# Changing a nanobody's interface with a tail assembly chaperone

Target, a tail assembly chaperone from Microbacterium sp. ZXX196 (possibly one domain): MAETAKKRPQDHKPKAPEKVEITIGDRTVPGKKVVVDGIEVRVPDEALDDFELLDDIRGFQDAQDASRLPSLVRRLVGAEWKTVMDGLRDKETGRVGVERASTFVMDLFEALAPNS

Starting nanobody: QVQLQESGGGLVQAGGSLRLSCAASGRTDDIKTMGWFRQAPGKEREFVAAIRRRFGFTKYVDSVKGRFTISRDNSKNTVYLEMNSLKPEDTAVYYCGAGARTRFSQAINNEVDYWGQGTQVTVSS

Structure prediction before any mutation:
């Protein structure tokens, strides 16, 4: 375990994400499996080829529009939406905080990126 | 062991512009977020802006949105704060901060692993 002055619950080491096959309805498609904020997420490769995802990213990044976050998450994680929301949910308040969701999205993009 | 060196501060008239730089040296591989904080006389240090090094996601305090722009040059391990339309209330010592943590709202004192020495920005009316 690293002994530098901070804890590392999530890994910042750059590893290529695990290639997996993902079943969507009747289809099996290629995708990636990553762990972000302690949540295992499978993202189909096709989810990243999404013009409307790019629009949500621009609103979130350029306009600082956090209202884009639910759509961003939904487009990226698809059927795993409930699992991701449950993993991000604060046990005491029952809410998924905007800041935690923002961090999750940014970390997810960084985990999926092939260039490190 | 990361060292942060700020530059670019100075005296400017209201409505003017300054560009701050913060160069990181040392073991920078683990640094995921860099940002700017400021401390005016008699006030607590406050968050100004942060940028994630990999994808360049940014966050700003509301009082500087539209006037300040944070950017990065990863080949130089450097972040910049372009400050436009400066007001006397922007007068402060500006500190560069860096850390391995990814939360923008957590780029406050206890989420920042390394601090620079600060650079003075003074905006005269």
């Amino acid at each position: 375990m690293a002994e530098t002055a901070k804890k590392r619950p999530q890994d910042h080491k750059p590893k290529a994400p695990e290639k997996v096959e993902i079943t969507i309805g009747d289809r099996t498609v290629p995708g990636k499996k990553v762990v972000v904020d302690g949540i295992e997420v499978r993202v189909p490769d096709e989810a990243l080829d999404d013009f409307e995802l790019l629009d949500d990213i621009r609103g979130f990044q350029d306009a600082q529009d956090a209202s884009r976050l639910p759509s961003l998450v939904r487009r990226l994680v698809g059927a795993e939406w409930k699992t991701v929301m449950d993993g991000l949910r604060d046990k005491e308040t029952g809410r998924v905080g905007v800041e935690r969701a923002s961090t999750f999205v940014m970390d997810l993009f960084e985990a999926l990126a092939p260039n490190s | 062991q990361v060292q942060l060196q700020e530059s670019g501060g100075g005296l400017v008239q209201a409505g003017g512009s300054l560009r701050l730089s913060c160069a990181a040296s040392g073991r920078t591989d683990d640094i995921k977020t860099m940002g700017w904080f400021r401390q005016a006389p008699g006030k607590e240090r406050e968050f100004v802006a942060a940028i994630r090094r990999r994808f360049g996601f940014t966050k700003y305090v509301d009082s500087v949105k539209g006037r300040f722009t944070i950017s990065r040059d990863n080949s130089k391990n450097t972040v910049y704060l372009e400050m436009n339309s400066l007001k006397p209330e922007d007068t402060a010592v500006y500190y560069c901060g860096a850390g391995a943590r990814t939360r923008f709202s957590q780029a406050i004192n206890n989420e920042v692993d390394y601090w620079g020495q600060g650079t003075q920005v003074t905006v005269s009316s």

The site spans the target's helical residues F60, Q61, E99, T103, M106, D107, F109 and E110, with loop residues H12, P14, Q64 and A113 to N115. It offers a hydrophobic patch bordered by acidic side chains, which the nanobody approaches mainly through CDR2 and CDR3. Numbering runs sequentially along each chain, with no antibody scheme.

All structures and binding effects here are computed, and none has been tested experimentally. Each mutant is built on and compared with the current lead, initially the starting nanobody.

## F57Q

Predicted binding is reduced. In CDR2, F57 lies against the target's F60, Q61, M106 and F109, whereas the mutant cannot be placed reliably. A polar amide is probably a poor substitute for a ring on this largely hydrophobic surface.

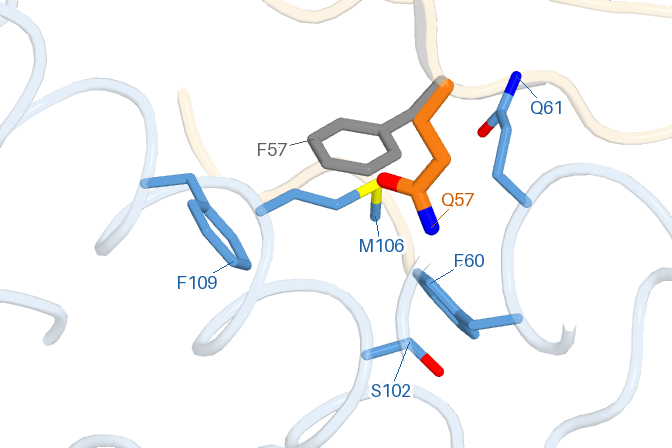
F57Q laid onto the earlier pose near target F60, Q61, M106 and F109, with the old side chain gray, the new orange and target residues blue. Here and below, any dashes link polar atoms that lie close in one sampled model; the text counts only contacts that most of the models share.

## R27Y

Predicted binding is unchanged. Neither arginine nor tyrosine makes lasting contact from this CDR1 position, which may explain the indifference. The current lead stays.

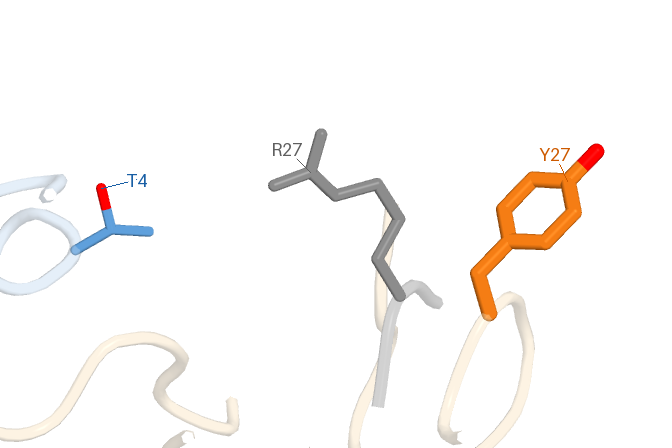
R27Y with target T4.

## R54S

Predicted affinity falls. From CDR2, R54 rests on target E110 and hydrogen-bonds to S116 and the backbone of E110 and A113. Serine is probably too short to cap this helix end, and the mutant's pose is uncertain.

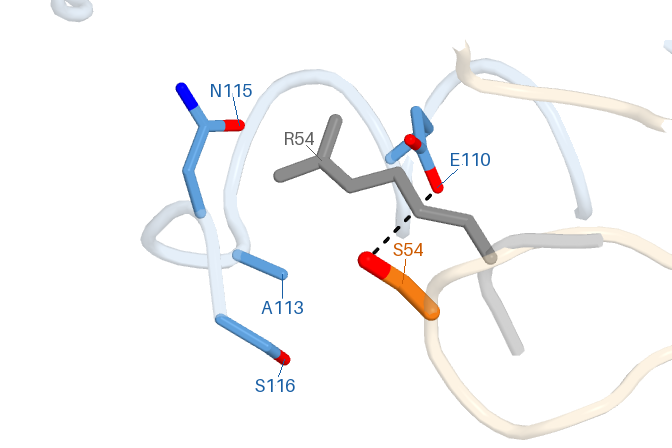
R54S with target E110, A113, N115 and S116.

## D30S + R54Q + F57G + S105A

The modelled interface deteriorates, and no dependable pose emerges. The original residues engage target H12 (D30), the helix end (R54), the hydrophobic patch (F57) and E99 (S105). The earlier single changes make positions 54 and 57 the likeliest causes.

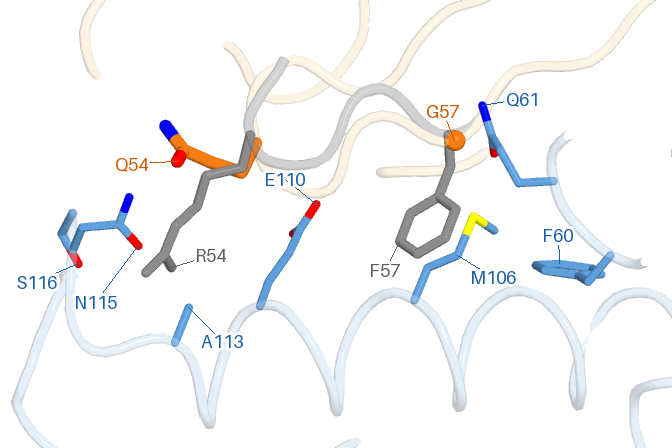
R54Q and F57G laid onto the earlier pose near target F60, M106, E110 and A113.

## F55L

Predicted binding is improved. Leucine at this CDR2 position meets target F109, E110 and A113, just as phenylalanine does, while the nanobody's G56 and T58 lose hydrogen bonds to target Q61 and Q64. The contacts do not explain the gain, though leucine may fit the space more comfortably. This mutant becomes the current lead.

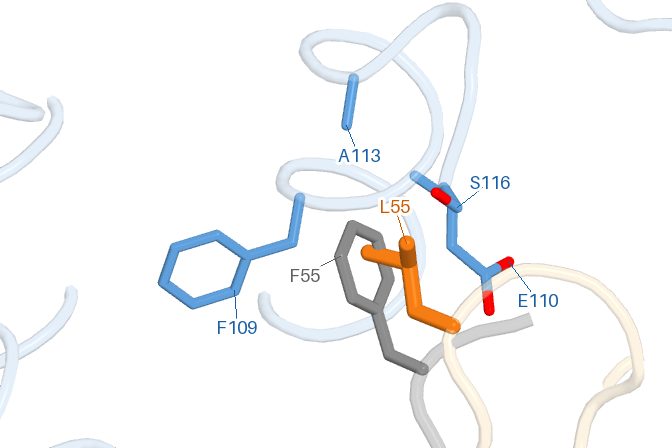
F55L with target F109, E110, A113 and S116.

## D30S + T58A + R103K + S105L

Predicted affinity stays about level. A58 forms backbone hydrogen bonds with target Q61 and Q64, and G56 regains its bond to Q61. In CDR3, positions 103 and 105 lose contact with target T103 and E99, while position 30 has no steady partner before or after. Gains and losses may cancel, and the changes are not kept.

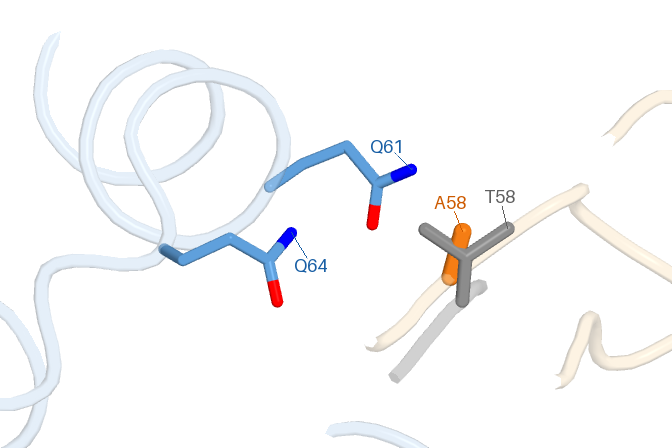
T58A with target Q61 and Q64.

## D30S + L55A + R103S

Predicted affinity is lower. A55 keeps target E110, adding a backbone hydrogen bond, but gives up F109 and A113. S103 trades target T103 for a bond to E99, and R54 loses its bond to the backbone of target P14's distant counterpart in the C-terminal loop, P114. Lost hydrophobic coverage at 55 is a plausible cause, although it is not isolated.

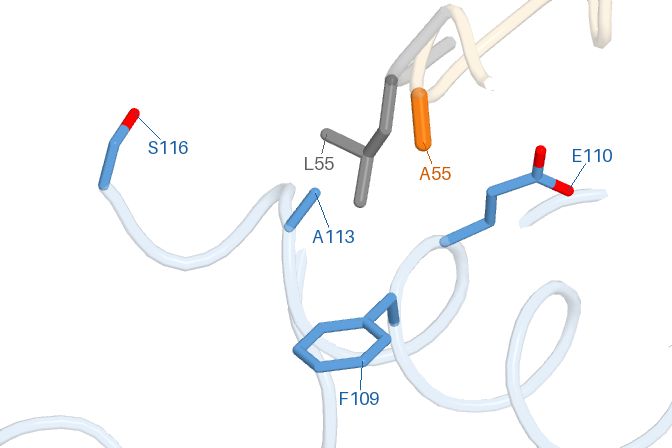
L55A with target F109, E110, A113 and S116.

## R52Y + L55F + R103A

Predicted affinity falls steeply, with no trustworthy pose. In the current lead, CDR2's R52 lies along target M106 and forms salt bridges with D107 and E110, which tyrosine cannot do. That is probably the main loss, though the mutant also undoes F55L and removes the arginine touching target T103.

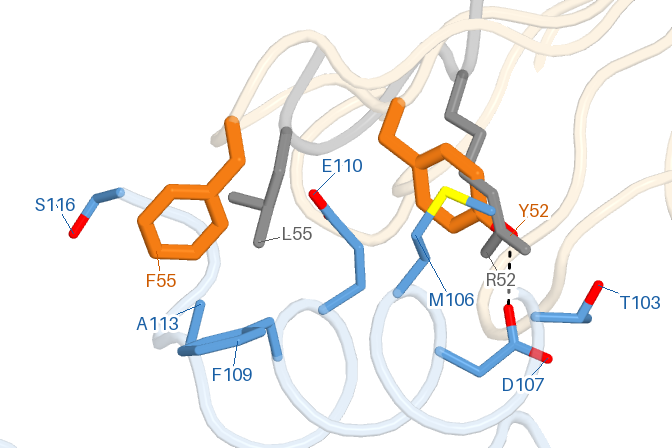
R52Y and L55F with target M106, D107, F109 and E110.

## K32R + T58H + S105G + Q106S

The modelled interface improves. R32 in CDR1 forms a salt bridge with target E110, where lysine had no steady partner. T58 only grazed target Q61 and Q64, but H58 bonds to both through its backbone and also rests on Q61, with further hydrogen bonding there. Framework Y60 gains a backbone bond to Q64, while G105 and S106 merely brush target E99.

Positions 32 and 58 look most responsible, but neither is tested alone. All four changes enter the current lead.

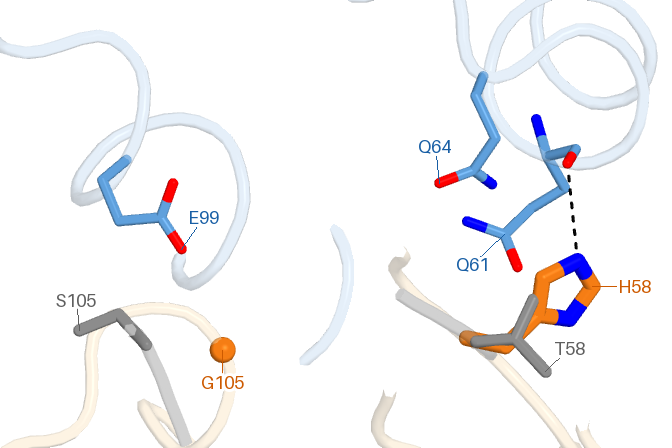
T58H and S105G with target Q61, Q64 and E99.

## R53L + F104K + I108F

Predicted affinity rises. In CDR3, F108 reaches target M106, which isoleucine did not, while positions 53 and 104 have no steady partners before or after. The pose shifts: F57 gains contact with target F60, H58 loses its bond to Q64, and T102 its bond to D107. Fuller coverage of the hydrophobic patch may outweigh those losses. All three changes are carried forward.

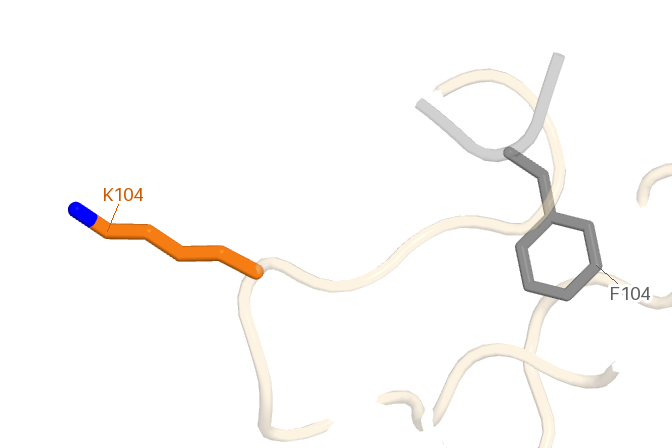
F104K, with the old binder laid onto the new pose and no target residue close enough to draw.

## L55P + K59L + F108Q + N109S

Predicted binding is greatly reduced, and the placement becomes uncertain. K59 and N109 only skim target Q64 and E99, so replacing the hydrophobic L55 and F108 probably matters more. Proline could also distort CDR2.

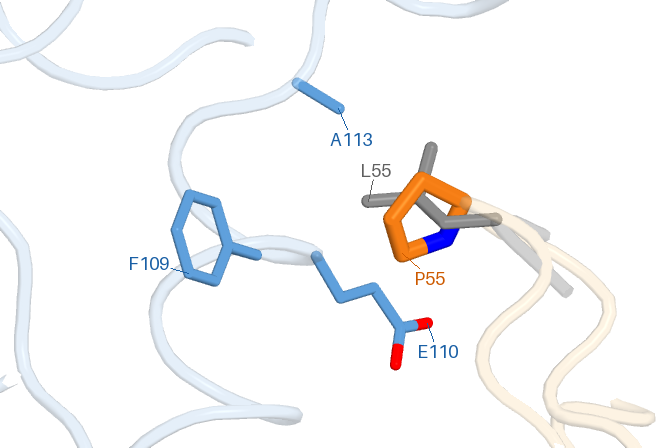
L55P with target F109, E110 and A113.

## L55G

This change is predicted to be very harmful. Glycine leaves target F109 and E110 and scarcely reaches A113, while H58 and Y60 lose bonds to target Q61 and Q64. R101 in CDR3 gains contacts with target H12, P14 and E110, including a salt bridge, but these apparently cannot replace the leucine.

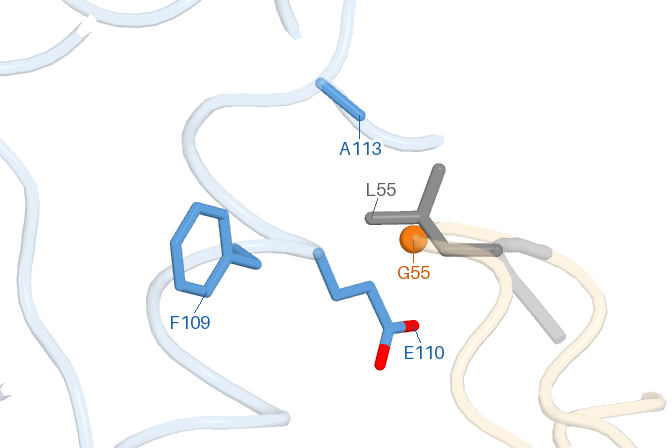
L55G with target F109, E110 and A113.

## L55Y + G56M + F108L

The modelled interface deteriorates badly. In a shifted pose, Y55 retains only target F109, and L108 loses M106. M56 stays at the fringe of target Q61, as glycine did. Tyrosine may be too bulky and leucine too short, but their effects cannot be separated.

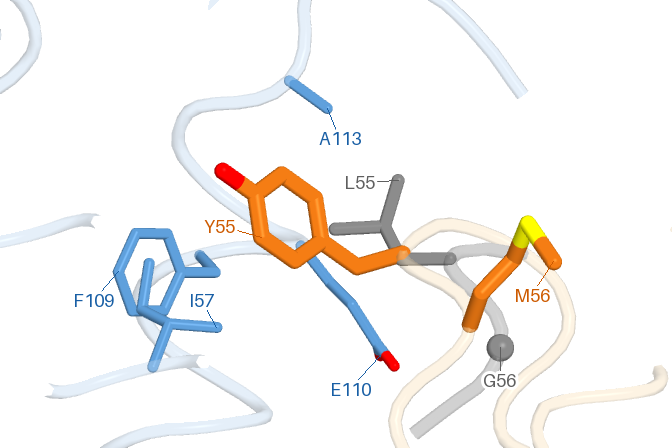
L55Y and G56M with target I57, F109, E110 and A113.

## L55I

Predicted affinity is far lower. Isoleucine keeps target F109 and E110 but misses A113. The pose shifts, bringing the nanobody's F57 against target I57 and breaking R54's bond to the E110 backbone. Since the two side chains are isomers, shape seems decisive, with branching next to the backbone perhaps fitting poorly.

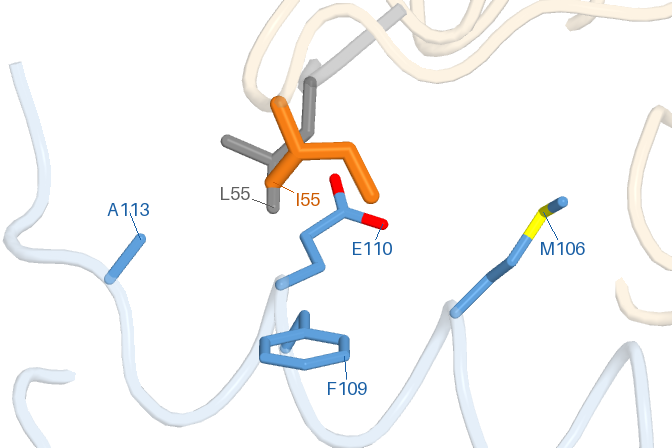
L55I with target M106, F109, E110 and A113.

## D29H + R52G + F57M

Predicted binding is sharply reduced. H29 in CDR1 loses target H12, and G52 loses M106 and the salt bridges to D107 and E110. The pose shifts, rearranging the nanobody's R32 and R54 around E110 and breaking Y60's bond to Q64. M57 still covers the hydrophobic patch and adds E110, so suspicion falls mainly on R52G.

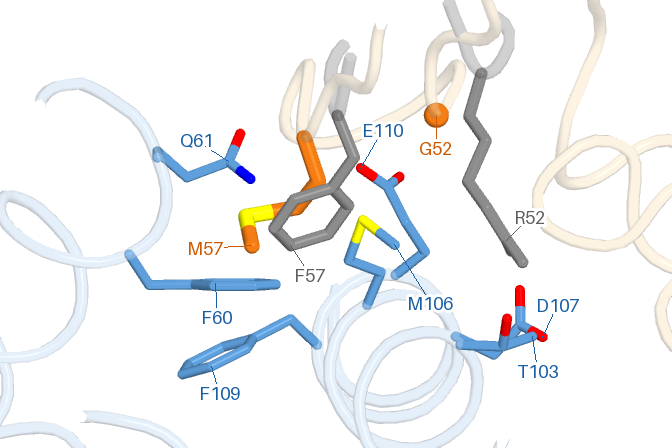
F57M and R52G with target F60, M106, D107, F109 and E110.

## R52H

Predicted affinity drops heavily, and the mutant has no reliable pose. Histidine is shorter and mostly neutral, so it probably cannot lie along target M106 while pairing with D107 and E110. This single change supports the suspected importance of R52.

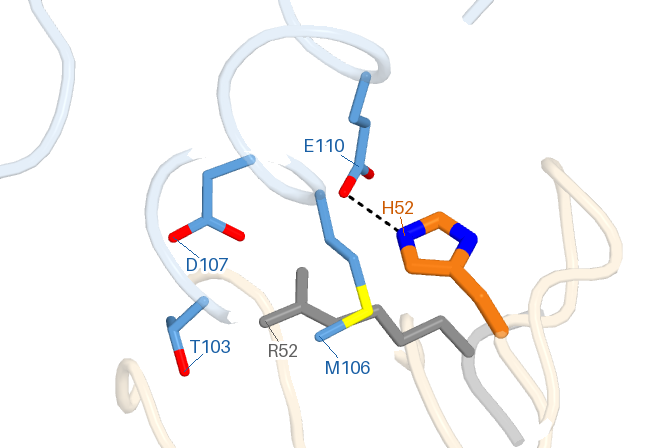
R52H with target T103, M106, D107 and E110.

## D29S + R52E + F57Y + F108L

The combination is predicted to be strongly harmful, leaving the pose unresolved. Glutamate at 52 would face the target's acidic D107 and E110, making repulsion likely. The other changes alter residues touching target H12 (D29) and the hydrophobic patch (F57, F108), but cannot be judged individually.

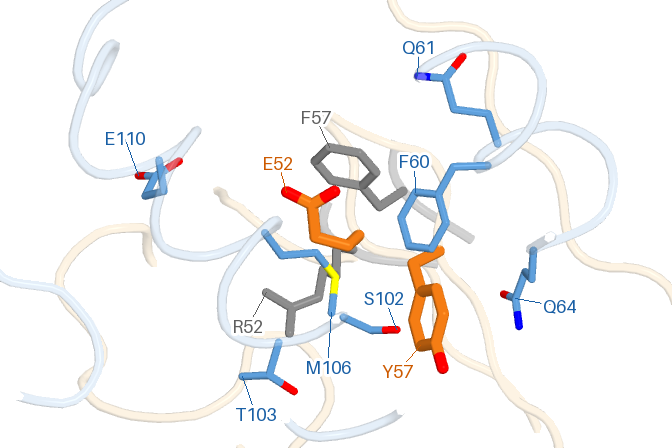
F57Y and R52E with target F60, Q61, M106 and E110.

## R32V + F57T + R101H

Predicted affinity is much lower, again without a credible pose. Valine cannot keep R32's salt bridge, now with target D107, and threonine is probably too small and polar to replace F57 on the patch. R101 only grazes target H12, so its replacement likely matters less.

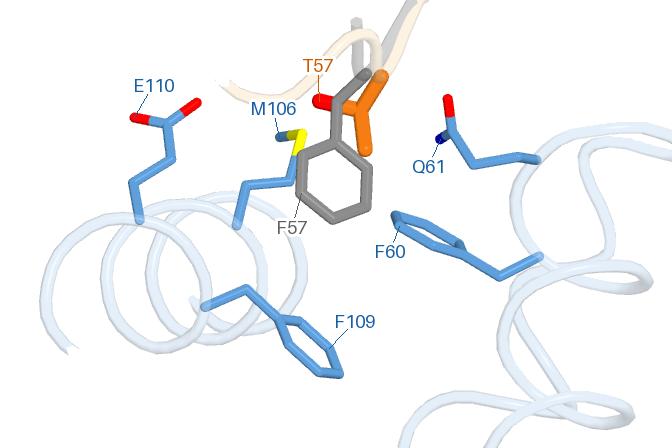
F57T laid onto the earlier pose near target F60, Q61, M106 and F109.

## The final design and what the target favors

The best design carries K32R + R53L + F55L + T58H + F104K + S105G + Q106S + I108F. Its predicted binding is greatly improved over the start, with moderate confidence in the modelled interface.

Final nanobody: QVQLQESGGGLVQAGGSLRLSCAASGRTDDIRTMGWFRQAPGKEREFVAAIRLRLGFHKYVDSVKGRFTISRDNSKNTVYLEMNSLKPEDTAVYYCGAGARTRKGSAFNNEVDYWGQGTQVTVSS

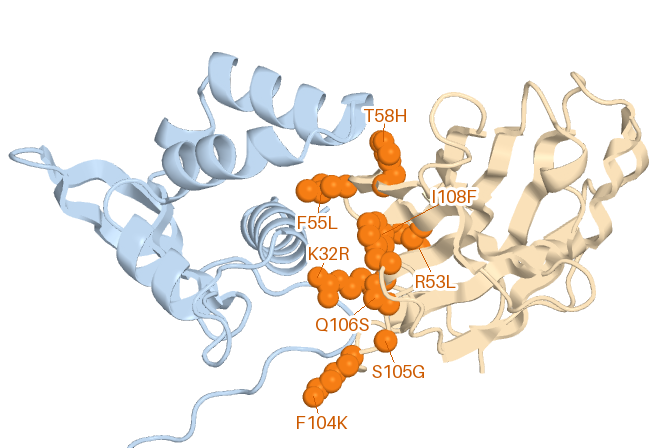
The whole final complex, with the target pale blue, the binder pale orange and side chains that differ from the start as orange spheres.

The predictions favor hydrophobic coverage of the target's F60, M106, F109 and A113, flanked by long, positively charged side chains. CDR2 carries most of this. Its F57 covers the patch, and L55 fits beside it, outperforming phenylalanine, isoleucine and glycine in direct comparisons. R52 pairs with target D107 and E110, while R54 bonds to the target backbone at E110, A113 and P114.

Support appears to come from the nanobody's R32 at target D107, F108 at M106, and H58 and Y60 hydrogen-bonding to Q61 and Q64. The evidence here is weaker, because these contacts arrive with grouped changes.

The predictions argue against shortening R52 or R54 or removing their charge, placing small or polar residues at 57, and departing from leucine's shape at 55. New polar contacts elsewhere do not rescue the mutants that give up L55 or R52.